The target is a Cyanovirin-N domain-containing protein from Hypocreales.

Target sequence: MAIRTAVILSLIGSTFAQISRSCVDIALDSATNVLSAKCTPADHSAAVPTSLDLNLCIGYDGTQLTATRPGNFGTSCSGCSLYTGPDPWYSTEVYWISCTCTGQSAASTINLEVASAHQYITNNNGKLTC

Starting minibinder: GEIMIIPKKPDEGTMLILDVKKNEIYLYTFDGSLNQISFEKAEEILIKEREYYDEKEFEEFKKILLYKINQ

Predicted structure:
Amino acid sequence: MAIRTAVILSLIGSTFAQISRSCVDIALDSATNVLSAKCTPADHSAAVPTSLDLNLCIGYDGTQLTATRPGNFGTSCSGCSLYTGPDPWYSTEVYWISCTCTGQSAASTINLEVASAHQYITNNNGKLTC
Amino acid sequence: GEIMIIPKKPDEGTMLILDVKKNEIYLYTFDGSLNQISFEKAEEILIKEREYYDEKEFEEFKKILLYKINQ
């Protein structure tokens, strides 16, 4: 995979919208599934507070978490935790959530920055969006 | 744990990810979802998607999965 990571980096140029690169204080309220952060606007002024209800972005199809708008995953999943780790495609550190979801004994996990070029949950001019 | 990624070509879509220390295998899908699956299911996916691997990679991965299935 390391070899393909080098090729992927040359093809994927948009990094400022990536929340792991342009936001700080990224946190998940596990009771509400609201993601909060301070994100730098497009004009590079000071980072501003923003929040996003992940139910608008993430669903659950009965077997896995999905990138679905609106997804309402919180009706099926609970106990979510936020952590960082490498994206298997790009080898960059990205944010993940891992939850307990109905019908599954193992945790269900999704990369919040997923889709090509880390464009799913992004910093859009200081605002977390999907 | 020690991680072995079993990527396919083209490099979008799904991946198989083996955590060697925990002896667990995961499917990582296009929308970023990561879920544990059985080794039998992983072999089924590898065989179905054979065309995305060169012969050396495919045989190496198949041998690893068959070893895990038969433990």

All structures and binding outcomes here are computed predictions, not measurements.

Q: Is complex formation favoured or disfavoured by the binder substitution Asp11Pro?

A: Neither; predicted binding is about the same, and the starting design stays. Asp11, in a loop, has no lasting target contact. Proline rests against target Trp89, with no evident benefit.

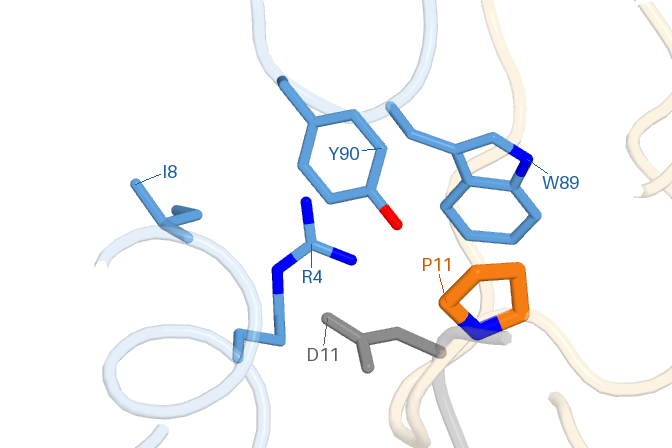
Asp11Pro, with the old side chain gray, the new one orange, and target Arg4, Ile8, Trp89 and Tyr90 blue. Here and below, any dashes link polar atoms that lie close in one sampled model; the discussion ignores those that don't recur across predictions.

Q: How does Phe30Pro affect recognition of the target?

A: Predicted recognition improves greatly, making this the best design so far. Loop residue Phe30 only grazes target Val114 and Ala115, whereas Pro30 forms a backbone-to-backbone hydrogen bond with target Ser116. Binder Ile6, Pro10 and Asp11 gain contacts with target Trp89, Ala117 and Ser116, respectively. Proline's rigid ring may hold the loop in a better-fitting shape.

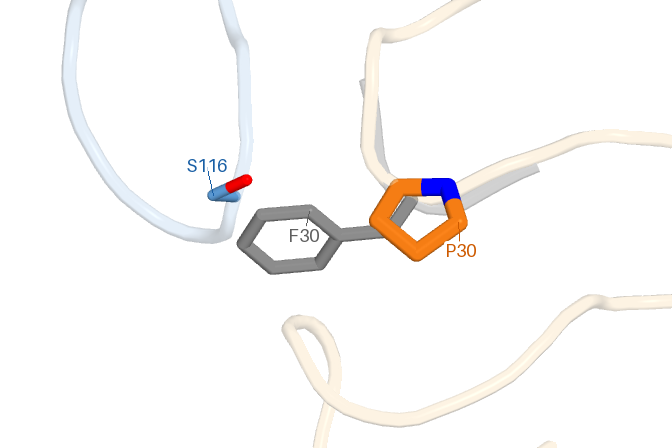
Phe30Pro beside target Ser116.

Q: Does the Lys56Met variant retain, exceed or fall short of the binding of the best design so far?

A: It is predicted to fall far short. Neither side chain at this second-helix position steadily touches the target. Binder Ile6 and Pro7 lose target Trp89, and binder Pro10 loses target Ala117, but the contacts do not explain why.

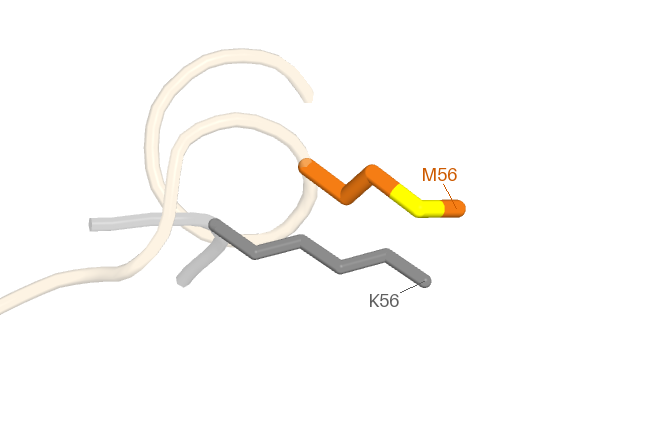
Lys56Met, with no target residue close enough to draw.

Q: In what direction, if any, does Pro10Glu move binding?

A: Predicted binding stays put, so Pro10 remains. This loop proline lies against target Trp89 and Ala117. Glutamate keeps both, adds target Tyr90 and hydrogen-bonds to both aromatic residues, perhaps only offsetting the cost of greater flexibility.

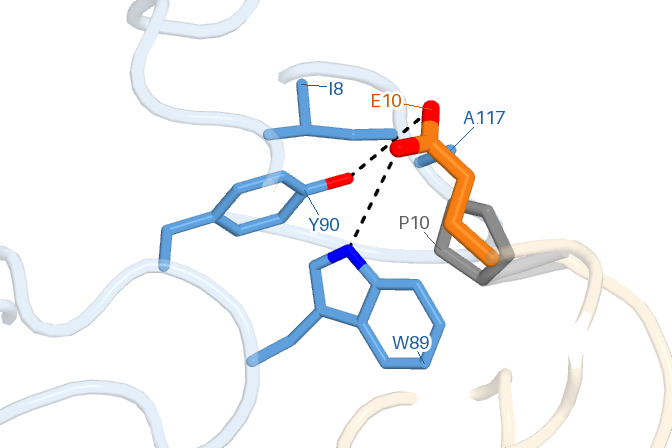
Pro10Glu with target Ile8, Trp89, Tyr90 and Ala117.

Q: Does Pro10Ile change how effectively the binder binds?

A: Yes, it is predicted to be less effective. Isoleucine loses proline's contacts with target Trp89 and Ala117, while binder Ile6 and Asp11 part from target Trp89 and Ser116. Since glutamate is tolerated, the trouble may be isoleucine's branching next to the backbone.

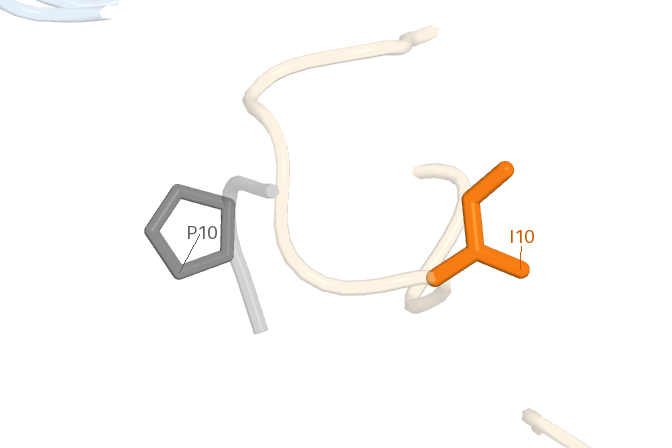
Pro10Ile, with the old binder laid onto the new pose and no target residue close enough to draw.

Q: In which direction does Ile5Thr push binding?

A: Downward, in the prediction. Neither residue steadily contacts the target, yet binder Ile6 and Pro10 lose target Trp89 and Ala117. A smaller, more polar residue in the first strand may support the following loop less well.

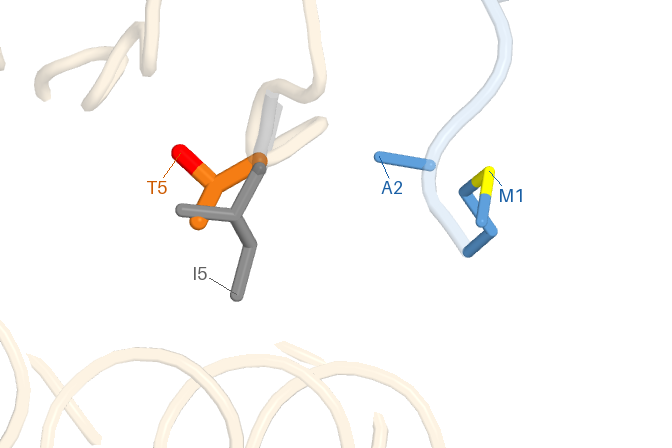
Ile5Thr near target Met1 and Ala2.

Q: Is complex formation favoured or disfavoured by Met15Glu?

A: Strongly disfavoured, as modelled. Met15, in the second strand, sits against target Pro88 and Trp89; glutamate keeps only Trp89. Binder Ile5 takes over Ile6's contact with that tryptophan, and binder Pro10 and Asp11 lose target Ala117 and Ser116. A charge probably suits this nonpolar patch poorly.

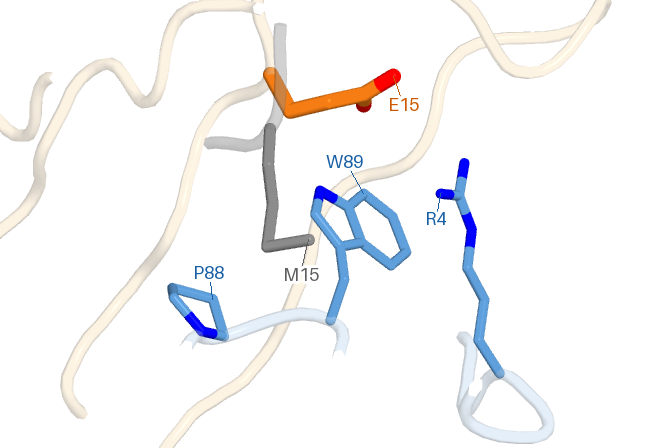
Met15Glu with target Arg4, Pro88 and Trp89.

Q: What does Pro10Thr do to recognition of the target?

A: Predicted recognition suffers greatly. Position 10 loses target Trp89 and Ala117, binder Ile6 and Pro7 also leave that tryptophan, and binder Asp11 leaves target Ser116. A new contact between binder Leu34 and target Trp96 does not compensate. Threonine branches like isoleucine, again suggesting a shape that disturbs the loop.

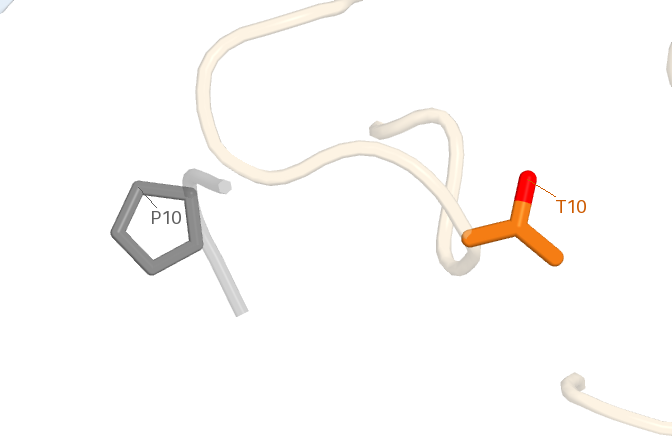
Pro10Thr, with the old binder laid onto the new pose and no target residue within drawing range.

Q: Does the Ser33Lys variant match, exceed or fall short of the best design so far?

A: Its predicted binding falls far short. Ser33, in the fourth strand, touches target Gln64 and hydrogen-bonds to the backbone of target Leu65 and Thr109. The variant cannot be placed reliably on the target; lysine is probably too long for this site.

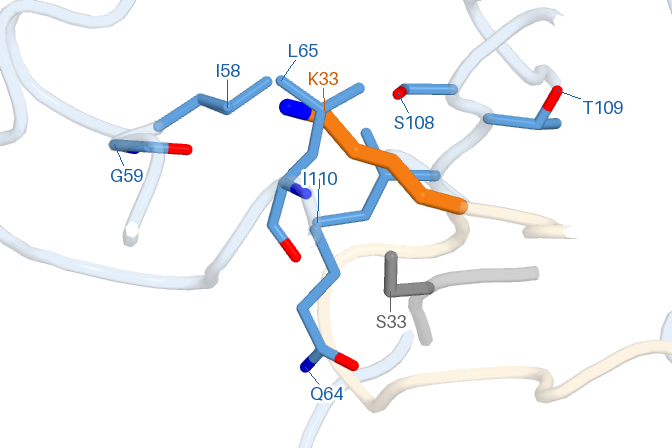
Ser33Lys laid onto the earlier design's pose, with target residues including Gln64, Leu65 and Thr109.

Q: Which way, if any, does Thr29Gly move binding?

A: Downward, by prediction. Thr29, in the third strand, only brushes target Gln64, and glycine makes no lasting contact. Binder Ser33 trades its hydrogen bonds to the backbone of target Leu65 and Thr109 for bonding to Gln64, suggesting that flexible glycine loosens the local structure.

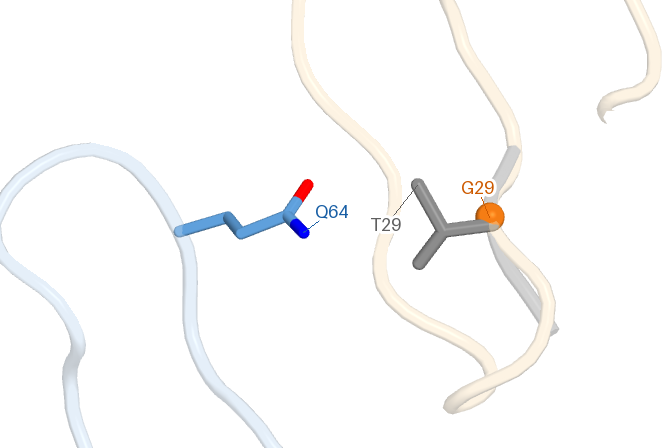
Thr29Gly beside target Gln64.

Q: Does Asn35Tyr make the binder more or less effective?

A: Far less effective, as computed. Asn35, in the fourth strand, lightly touches target Thr63, Gln64, Ala107, Ser108 and Thr109. With tyrosine, no dependable bound arrangement emerges, possibly because the ring lacks room.

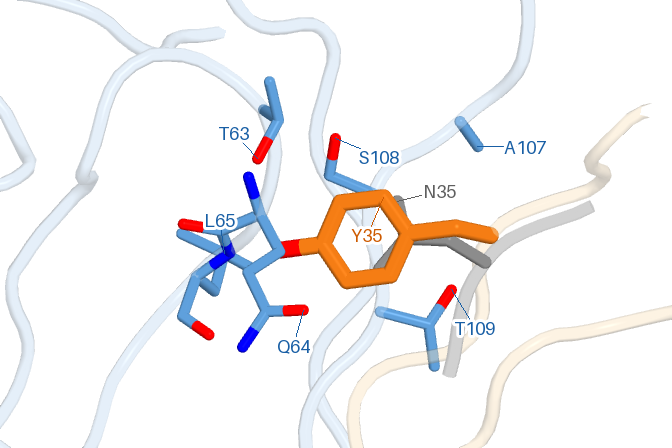
Asn35Tyr laid onto the earlier design's pose, with target residues including Thr63, Gln64 and Ser108.

Q: In which direction does Met4Gln push binding?

A: Nowhere much, in the prediction, so Met4 stays. This first-strand methionine skims target Met1, Ala2, Ile3 and Pro88; glutamine skims target Arg4 and Pro88. Such glancing contacts seem to matter little.

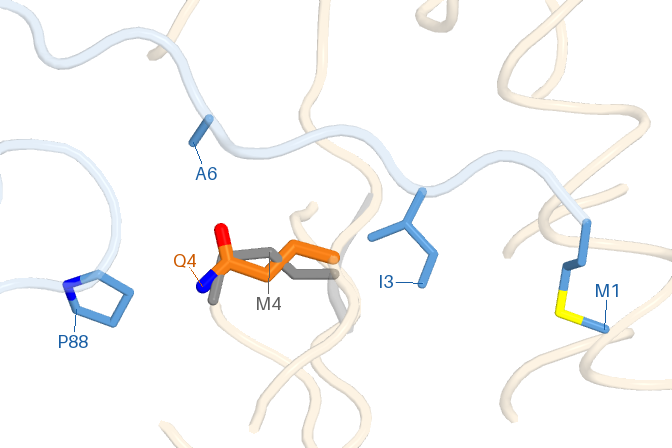
Met4Gln with target Met1, Ile3, Ala6 and Pro88.

Q: Does Tyr28Leu favour or disfavour complex formation?

A: It is predicted to disfavour it strongly. Tyr28, in the third strand, hydrogen-bonds to target Asp87 and Asn111 and nestles against target Asp87, Pro88 and Trp96. The variant has no trustworthy placement. Leucine lacks both the aromatic ring and the hydroxyl, and either loss could matter.

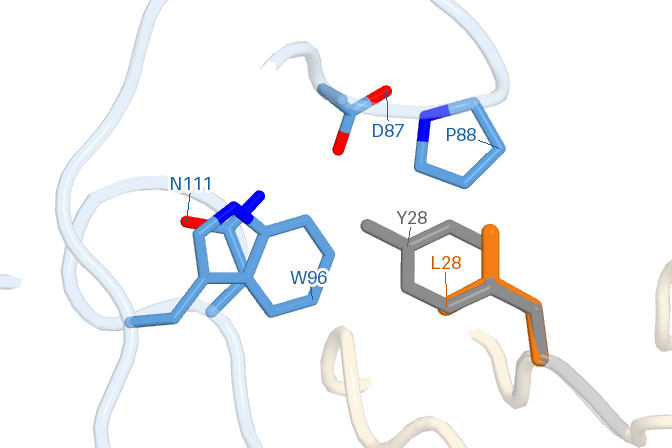
Tyr28Leu laid onto the earlier design's pose, with target Asp87, Pro88, Trp96 and Asn111.

Q: How does Phe61Ile affect recognition?

A: Predicted recognition suffers. Phe61, in the second helix, leans on target Met1, whereas isoleucine has no stable contact; binder Pro10 also loses target Ala117. The larger ring may supply reach or support the binder's fold.

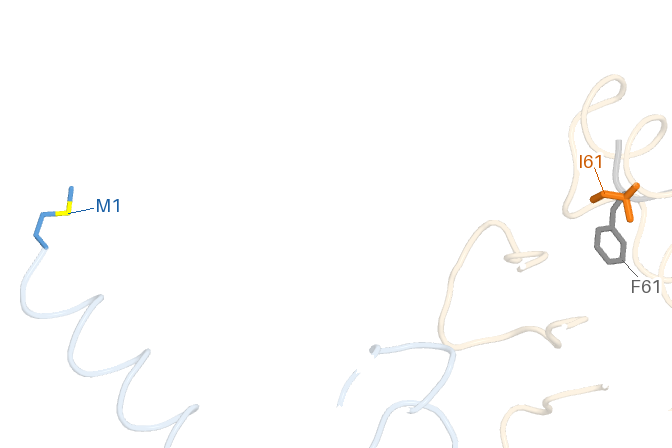
Phe61Ile near target Met1.

Q: Does the Ile6Lys variant retain, exceed or fall short of the binding of the best design so far?

A: It is predicted to exceed it, and Lys6 is carried forward. In this loop, isoleucine touches target Ala2 and Trp89; lysine keeps Trp89. Binder Leu34 gains target Trp96, and binder Asn35 meets target Gln64 and hydrogen-bonds to target Ser108. Meanwhile, binder Pro10 loses target Ala117, and binder Asp11 and Pro30 lose target Ser116. Lysine's long, positively charged side chain may suit the tryptophan ring, though these shifts leave the cause uncertain.

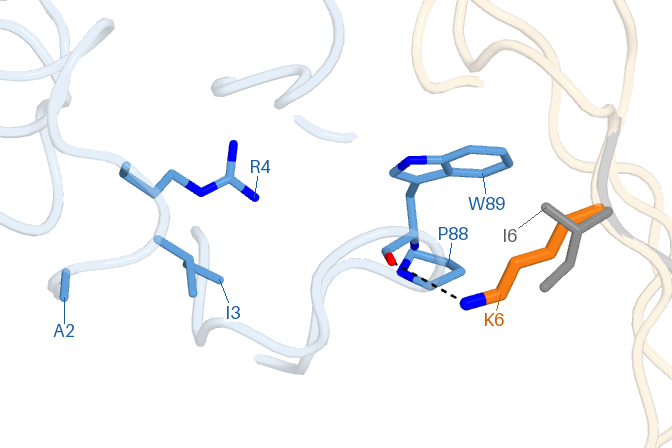
Ile6Lys with target Ala2, Ile3, Arg4, Pro88 and Trp89.

Q: In what direction, if any, does Leu27Lys move binding?

A: Upward, as modelled, giving a new best design so far. Leu27, in the third strand, scarcely reaches target Gln64; lysine hydrogen-bonds to it, probably a better match for the polar amide. Binder Lys6 gains a hydrogen bond to the backbone of target Pro88, and binder Pro10 and Asp11 regain target Ala117 and Ser116, although binder Asn35 slips off target Gln64.

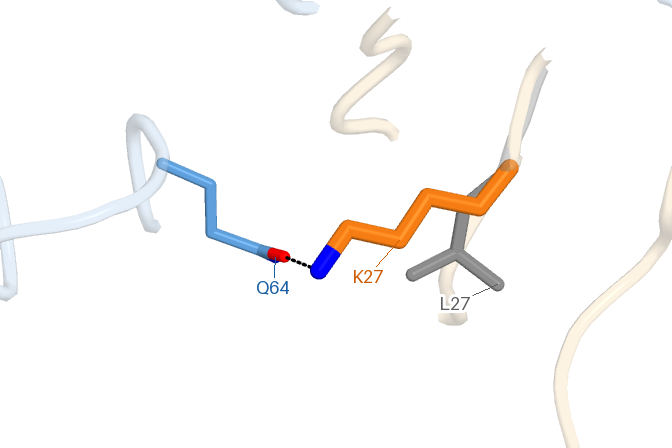
Leu27Lys beside target Gln64.

Q: Does Asp11Thr make the binder more or less effective?

A: It is predicted to be about equally effective, so Asp11 stays. Both residues rest against target Ser116. Together with the earlier proline variant, this suggests that the loop needs no charge here.

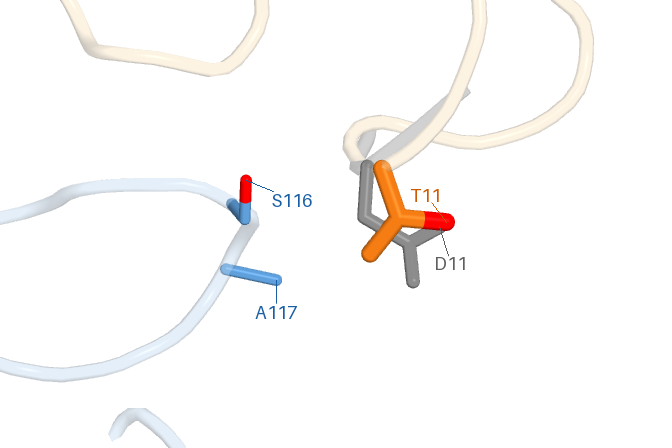
Asp11Thr with target Ser116 and Ala117.

The best design overall is Ile6Lys+Leu27Lys+Phe30Pro, which has a confidently modelled interface and is predicted to bind far better than the start.

Final sequence: GEIMIKPKKPDEGTMLILDVKKNEIYKYTPDGSLNQISFEKAEEILIKEREYYDEKEFEEFKKILLYKINQ

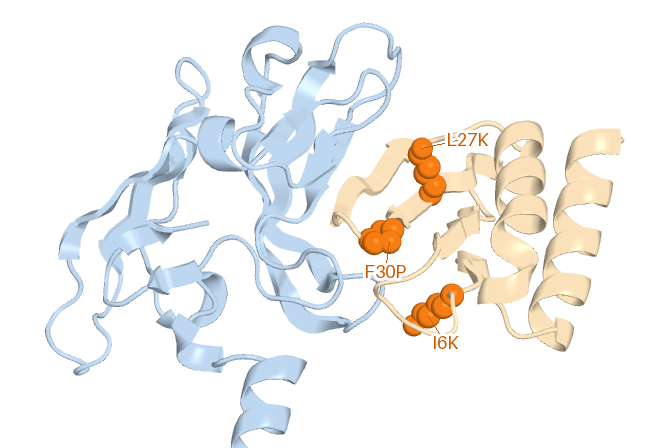
The final complex, with the target pale blue, the binder pale orange and side chains that differ from the start as orange spheres.

The predictions favour a binder that pairs a strand with the target while covering target Pro88 and Trp89. Binder Gly32 and Leu34 bond backbone to backbone with target Asn111 and Thr109, and binder Asp31 bonds to the backbone of target Ala67. Nearby, the binder does best with small polar residues at 33 and 35, threonine at 29, proline at 30, and lysine at 27 to hydrogen-bond with target Gln64.

Around the target's Pro88 and Trp89 patch, the favoured binder offers the ring and hydroxyl of Tyr28, nonpolar Met15 and Ile17, and a loop carrying Lys6, Pro7 and either proline or glutamate at 10. Binder positions 4 and 11 tolerate the substitutions tried.

The predictions argue against long or bulky residues at 33 and 35, a negative charge at 15, leucine at 28, glycine at 29, and isoleucine or threonine at 10. They also favour keeping binder Ile5, Lys56 and Phe61, even though these touch the target little or not at all.